The target is a DUF892 family protein from a Chloroflexota bacterium, and the sequence shown may be just one domain of it. The binding site is a largely helical surface with adjoining loops.

Target sequence: MGTKTDASKLIRDLGRVLPLLARDAMAAAMAAGTLPGPEGVAMAPQLRAVAAEETRDVESVAARIASLGGSPSLGLEALEAPRTRRASLKWLAKMQRESIDALVEAIPADADDAEGEATEHLLEHLISRKRDTVEILERAGR

Starting binder, a 113-residue nanobody: QVQLQESGGGLVQPGGSLRLSCAASGTSSLSDLVGWYRQAPGKERELVASIFSDGRTTYAESVEGRFTISRDNVKNTLYLQMNSLKPEDTAMYYCRDFDTKSWGQGTQVTVSS

The two are predicted to dock like this:
Amino acid sequence: MGTKTDASKLIRDLGRVLPLLARDAMAAAMAAGTLPGPEGVAMAPQLRAVAAEETRDVESVAARIASLGGSPSLGLEALEAPRTRRASLKWLAKMQRESIDALVEAIPADADDAEGEATEHLLEHLISRKRDTVEILERAGR
Amino acid sequence: QVQLQESGGGLVQPGGSLRLSCAASGTSSLSDLVGWYRQAPGKERELVASIFSDGRTTYAESVEGRFTISRDNVKNTLYLQMNSLKPEDTAMYYCRDFDTKSWGQGTQVTVSS
């Protein structure tokens, strides 16, 4: 059990998470614009809301990196939306799950001070919301 | 207040196996997210594996394929099956309940000839 937050480690871990959050937000926005059929069109408002929420997540994690003394940076790999509703929903759910894994790994083990506590609370909030999003996507993709 | 007690550590040869247990006591059950961490001498405590109450798991890259995390929500017990153990796995292993932020006392795993 540690006694003090290692800012360098937190900056590295959050830096790995940040592009995944941005990817998730942009993929949701793309899906909102491209899901085919009446069921896909009906999901657009929900996917748009997810994209907006996850864009704010990018802001929050970037702000956390900055407050720790780091410089947030962001690069996205190319995204290709699948052609069918089911494939798109599976694609989105998979990305959300990958991000949940990275978020759990980034939770500081030594969260004894205010910086560690603030980072842990942020990450747990994101995990909780992304798990809700996965449930929605998986139910819709049945 | 959740109290966590690890057990199952010990000395084992490379290639061997161990099964760690973590029992929750008191008036509470294990939370939604629980996991195992480890700390080798001179190193930071690192996540080994985690598991949600619905059975979904996460593994560190260094242990994937060799370790299996599981939980028994009726017995309020968390497990770590460790196979194909390597000297690099030598560490104190800790159980963590993420919601209560509780840690166990640790159980030592030593992989040596």

On the target, the site includes hydrophobic Val104, Ile107 and Ile127, a loop around Ala109, basic Arg97 and Arg131, and acidic Asp101, Glu105, Glu117, Glu120 and Glu124. Residues are numbered sequentially along each chain, not by an antibody scheme.

Every structure and outcome here comes from a computer model, and none from a laboratory measurement. All mutations are in the binder, and each design is compared with the parent sequence, the best one up to that point.

## Design 1

What happens with Phe52→Asn + Thr58→Glu + Phe98→Trp?

Prediction: The design ranks far worse and is discarded. In the parent, CDR2's Phe52 rests against target Ile100, Ile127 and Arg131, Thr58 hydrogen-bonds to target Asp101, and CDR3's Phe98 touches target Ile107. The model cannot place the mutant reliably. Lost aromatic packing and an acid beside Asp101 are plausible causes, but the mutations cannot be separated.

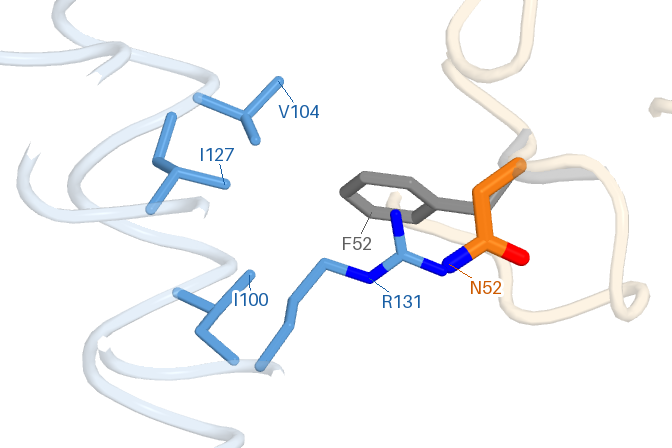
Phe52→Asn overlaid on the parent's pose near target Ile100, Val104, Ile127 and Arg131, with the old side chain gray, the new one orange and target residues blue. The close-ups each come from a single predicted structure, whose polar contacts are dashed; the text goes by what most predictions agree on, which may be fewer bonds.

## Design 2

What does Thr58→Ser do by itself?

Prediction: Predicted affinity falls sharply, so the parent stays. Thr58 both hydrogen-bonds to and packs against target Asp101, whereas the serine mutant has no dependable pose. Serine keeps the hydroxyl and lacks only a methyl group, which suggests that packing matters here.

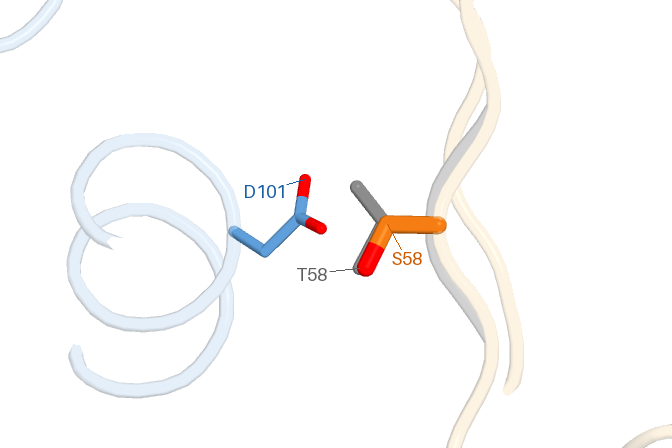
Thr58→Ser overlaid on the parent's pose beside target Asp101.

## Design 3

How does Arg56→Pro in CDR2 fare?

Prediction: It outperforms the parent in silico and replaces it. Arg56 forms a salt bridge with target Glu138 but also lies against target Arg97, a like charge. Proline only grazes Arg97. Relief of that repulsion probably outweighs the lost bridge.

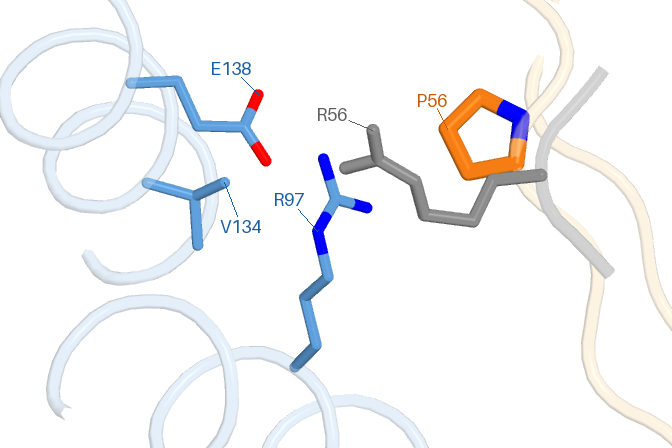
Arg56→Pro with target Arg97, Val134 and Glu138.

## Design 4

What follows from Phe98→His?

Prediction: The design is more likely to bind, by the model, and becomes the parent. Both rings pack against target Ile107. Elsewhere, binder Phe52 and Thr58 gain contact with target Val104, while binder Arg96 loses its hydrogen bond to the target's Pro108 backbone and binder Lys101 its salt bridge to target Glu117. This mixed exchange does not clearly explain the gain.

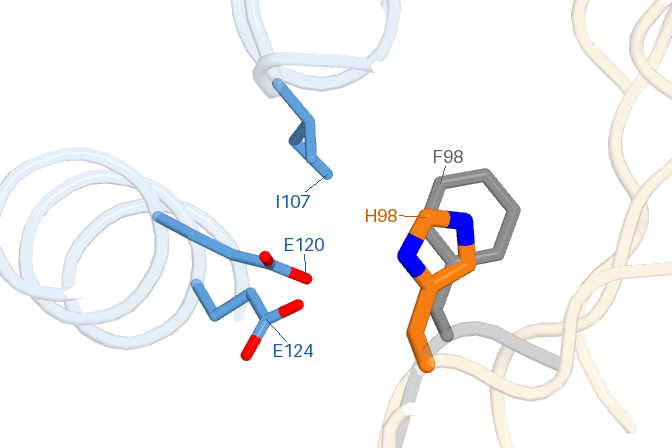
Phe98→His with target Ile107, Glu120 and Glu124.

## Design 5

What is the effect of Leu33→Pro + Phe52→Val + Thr58→Arg?

Prediction: The trio is predicted to diminish binding greatly and is dropped. In the parent, CDR1's Leu33 brushes target Val104 and Ile107, Phe52 covers the patch around target Ile127, and Thr58 bonds to target Asp101. The mutant's position is uncertain. Valine may be too small to replace the ring, though either other mutation could be responsible.

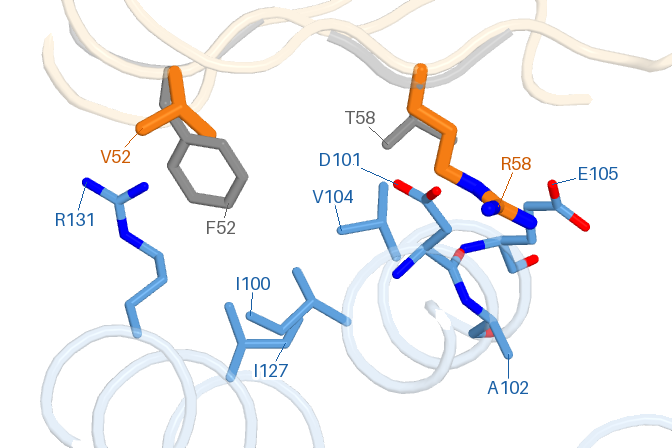
Thr58→Arg and Phe52→Val overlaid on the parent's pose, with target residues including Asp101, Val104, Ile127 and Arg131.

## Design 6

Where does Tyr59→Ile + His98→Tyr + Asp99→Pro + Lys101→Arg lead?

Prediction: Predicted affinity rises, and all four mutations are carried forward. In CDR3, Lys101 pairs with target Glu120 and Glu124. Arg101 instead pairs with Glu117 and Glu120 and hydrogen-bonds to the target's Ala111 backbone, as its broad guanidinium group allows.

Binder Tyr98 keeps the contact with target Ile107, and Pro99 grazes target Glu124 where Asp99 had no steady partner. Ile59 gives up tyrosine's faint contact with target Glu105, while binder Arg96 regains its bond to Pro108. This comparison cannot apportion the credit.

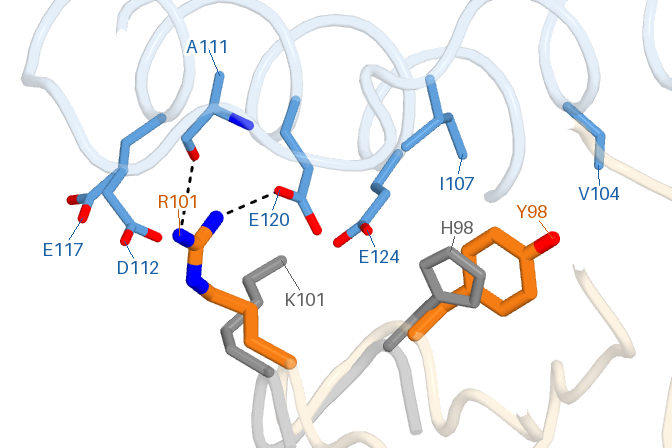
Lys101→Arg and His98→Tyr, with target residues including Ile107, Ala111, Glu117 and Glu120.

## Design 7

What comes of Phe52→His + Thr58→Gln + Arg101→Lys?

Prediction: This design underperforms by a wide margin in silico, leaving the parent in place. The mutations alter Phe52's packing near target Ile127, Thr58's bond to target Asp101 and Arg101's links to the target's glutamates, and no reliable complex emerges. Earlier parents tolerate Lys101, so suspicion falls more on the CDR2 pair.

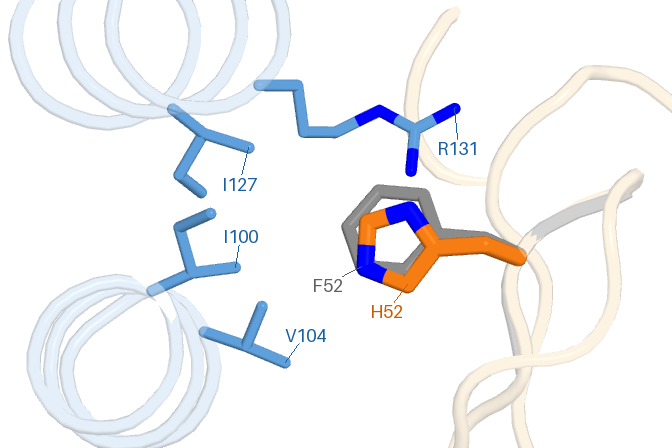
Phe52→His overlaid on the parent's pose near target Ile100, Val104, Ile127 and Arg131.

## Design 8

How does the model judge Leu33→Phe + Pro56→Asp + Thr58→Val?

Prediction: The combination is predicted to boost binding and becomes the parent. Leu33 hardly reaches target Val104, but Phe33 packs against Val104, Ile107 and Ile127. Asp56 turns proline's glancing contact into salt bridges with target Arg97 and Arg131. Val58 gives up the hydrogen bond to target Asp101 while packing against it and Val104, and binder Phe52 loses touch with target Ile100. Fuller hydrophobic coverage and matched charges may both contribute.

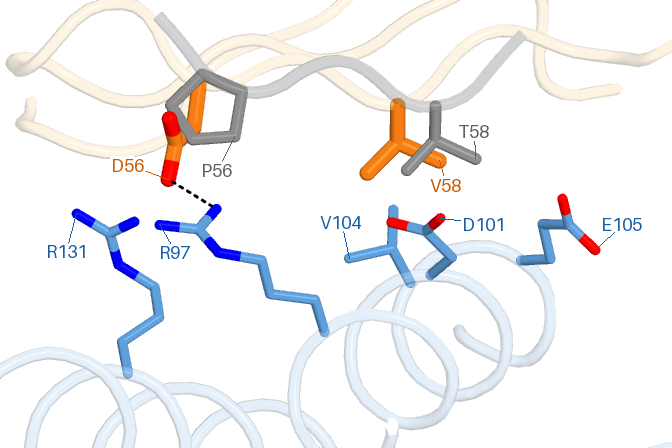
Thr58→Val and Pro56→Asp with target Arg97, Asp101, Val104, Glu105 and Arg131.

## Design 9

What does the reversal Val58→Thr do?

Prediction: The ranking is about the same, and Val58 stays. Both side chains pack against target Asp101 and Val104, and threonine adds a hydrogen bond to Asp101. Together with the serine result, this suggests that filling the space counts for more than the bond.

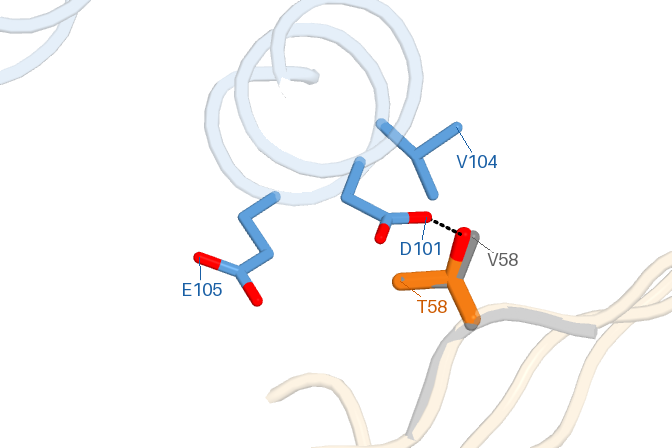
Val58→Thr with target Asp101, Val104 and Glu105.

## Design 10

What happens with Asp54→Gln + Val58→His + Tyr98→Arg + Arg101→Asn?

Prediction: The design is far less likely to bind, by the model, and is set aside. In the parent, Asp54 pairs with target Arg131, Val58 packs on target Asp101 and Val104, Tyr98 meets target Ile107, and Arg101 pairs with target Glu120. The mutant finds no convincing pose. Removing two salt bridges and putting a charge by Ile107 could each be costly.

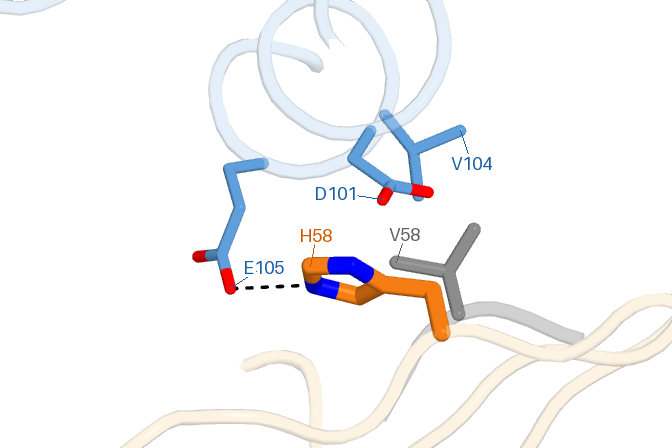
Val58→His with target Asp101, Val104 and Glu105.

## Design 11

How does Val58→Arg + Arg96→Met + Tyr98→Lys compare?

Prediction: It ranks far worse, and the parent is retained. Methionine cannot reproduce Arg96's salt bridge to target Glu120 or its bond to the Pro108 backbone. Long, charged side chains also replace those packing against target Val104 and Ile107. With no trustworthy pose, the cause remains open.

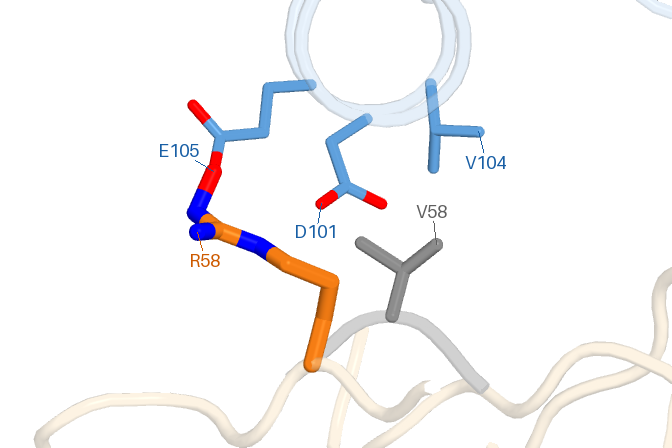
Val58→Arg with target Asp101, Val104 and Glu105.

## Design 12

What does Arg101→Trp do alone?

Prediction: Predicted affinity falls, so arginine stays. Tryptophan still packs against target Glu117 but loses the salt bridge to Glu120 and the hydrogen bond to the Ala111 backbone. This acidic patch appears to prefer positive charge to aromatic bulk.

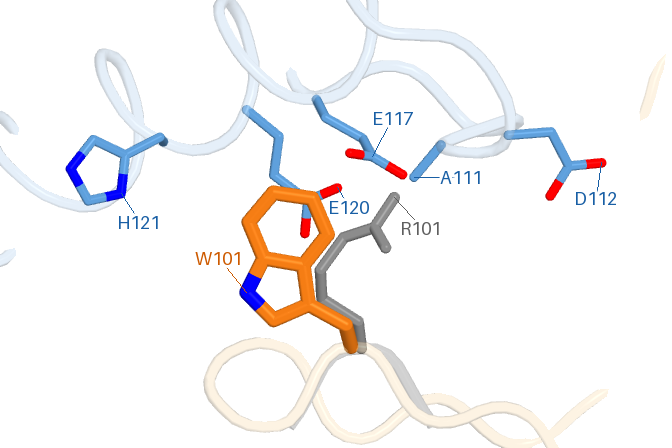
Arg101→Trp with target Ala111, Asp112, Glu117, Glu120 and His121.

## Design 13

What is the effect of Pro99→Asp?

Prediction: The mutant underperforms in silico and is not kept. Proline lightly touches target Glu124, whereas aspartate brings a like charge close to it. Binder Arg96 also loses its bond to the target's Pro108 backbone. Repulsion, and perhaps a looser CDR3, could explain the decline.

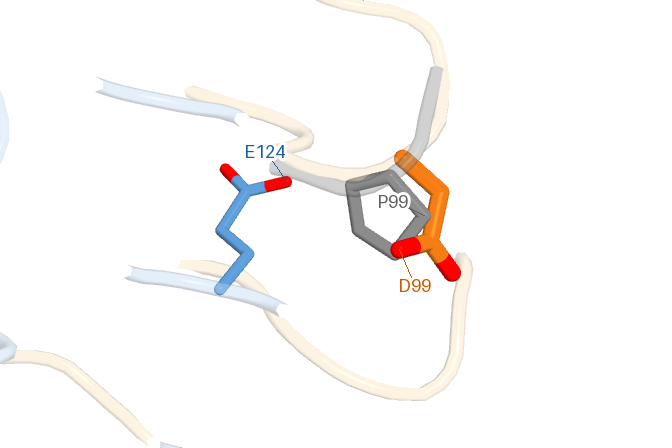
Pro99→Asp beside target Glu124.

## Design 14

What comes of Asp56→Tyr + Val58→His + Arg96→His?

Prediction: Predicted affinity holds roughly level, and the parent stays. Tyr56 trades salt bridges with target Arg97 and Arg131 for packing on Arg97 and Ile100 and a hydrogen bond to Asp101. His58 keeps valine's packing and adds hydrogen bonds to target Asp101 and Glu105. His96 loses arginine's links to target Pro108 and Glu120 but touches Ala109. Gains and losses seem to cancel, and His58 is evidently tolerated in this setting.

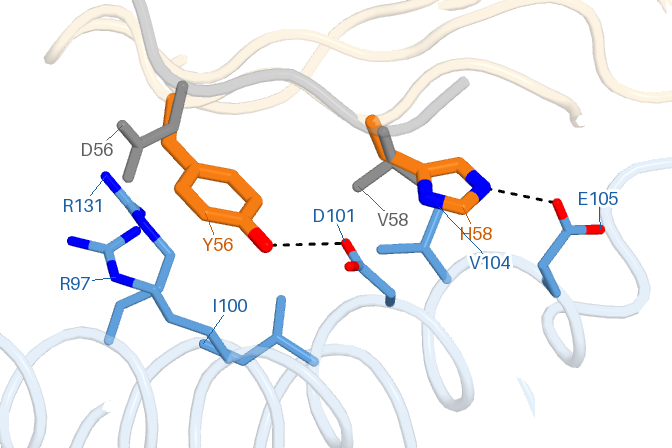
Val58→His and Asp56→Tyr, with target residues including Arg97, Ile100, Asp101 and Glu105.

## Design 15

How does Thr57→Asn in CDR2 fare?

Prediction: It ranks about the same and is not adopted. Either side chain only skims target Asp101, so this position probably contributes little.

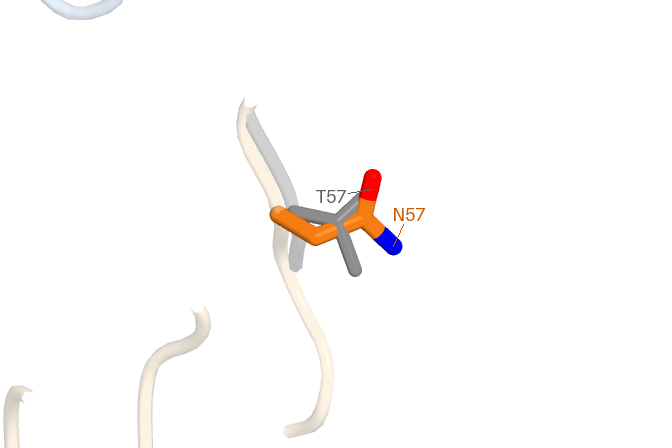
Thr57→Asn, with no target residue near enough to be drawn.

## The best design

Design 8 is the overall best, ranking far better than the start with a confidently predicted interface. It carries Leu33→Phe + Arg56→Asp + Thr58→Val + Tyr59→Ile + Phe98→Tyr + Asp99→Pro + Lys101→Arg.

Final sequence: QVQLQESGGGLVQPGGSLRLSCAASGTSSLSDFVGWYRQAPGKERELVASIFSDGDTVIAESVEGRFTISRDNVKNTLYLQMNSLKPEDTAMYYCRDYPTRSWGQGTQVTVSS

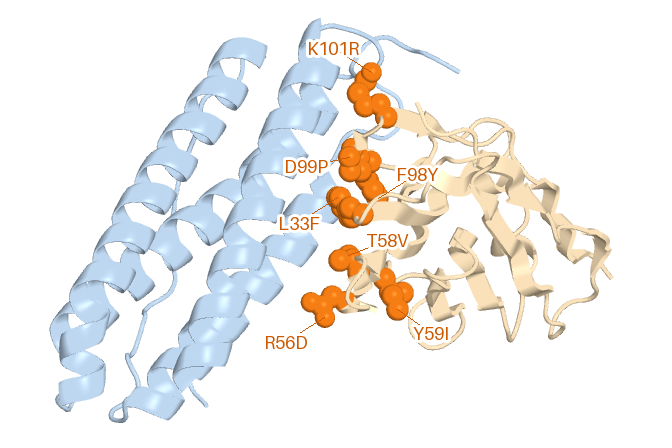
The whole final complex, with the target pale blue, the binder pale orange and side chains that differ from the start as orange spheres.

## What this target wants

The predictions favor aromatic side chains at binder positions 33, 52 and 98, covering target Val104, Ile107 and Ile127. Every design that replaces Phe52 ranks far worse, though always alongside other mutations. Position 58 appears to need enough bulk to pack against target Asp101 and Val104: valine and threonine serve equally, and histidine fits in one combination. Binder framework residues Tyr37, Arg45 and Trp103 rest on target Ala109, and Leu47 on Val104 and Glu105.

Around this core, the model favors complementary charges. Binder Asp54 and Asp56 face the basic patch of target Arg97 and Arg131, while binder Arg96 and Arg101 engage target Glu120 and the neighboring loop backbone. The predictions argue against arginine at binder position 56, serine at 58, aspartate in place of Pro99 and tryptophan in place of Arg101.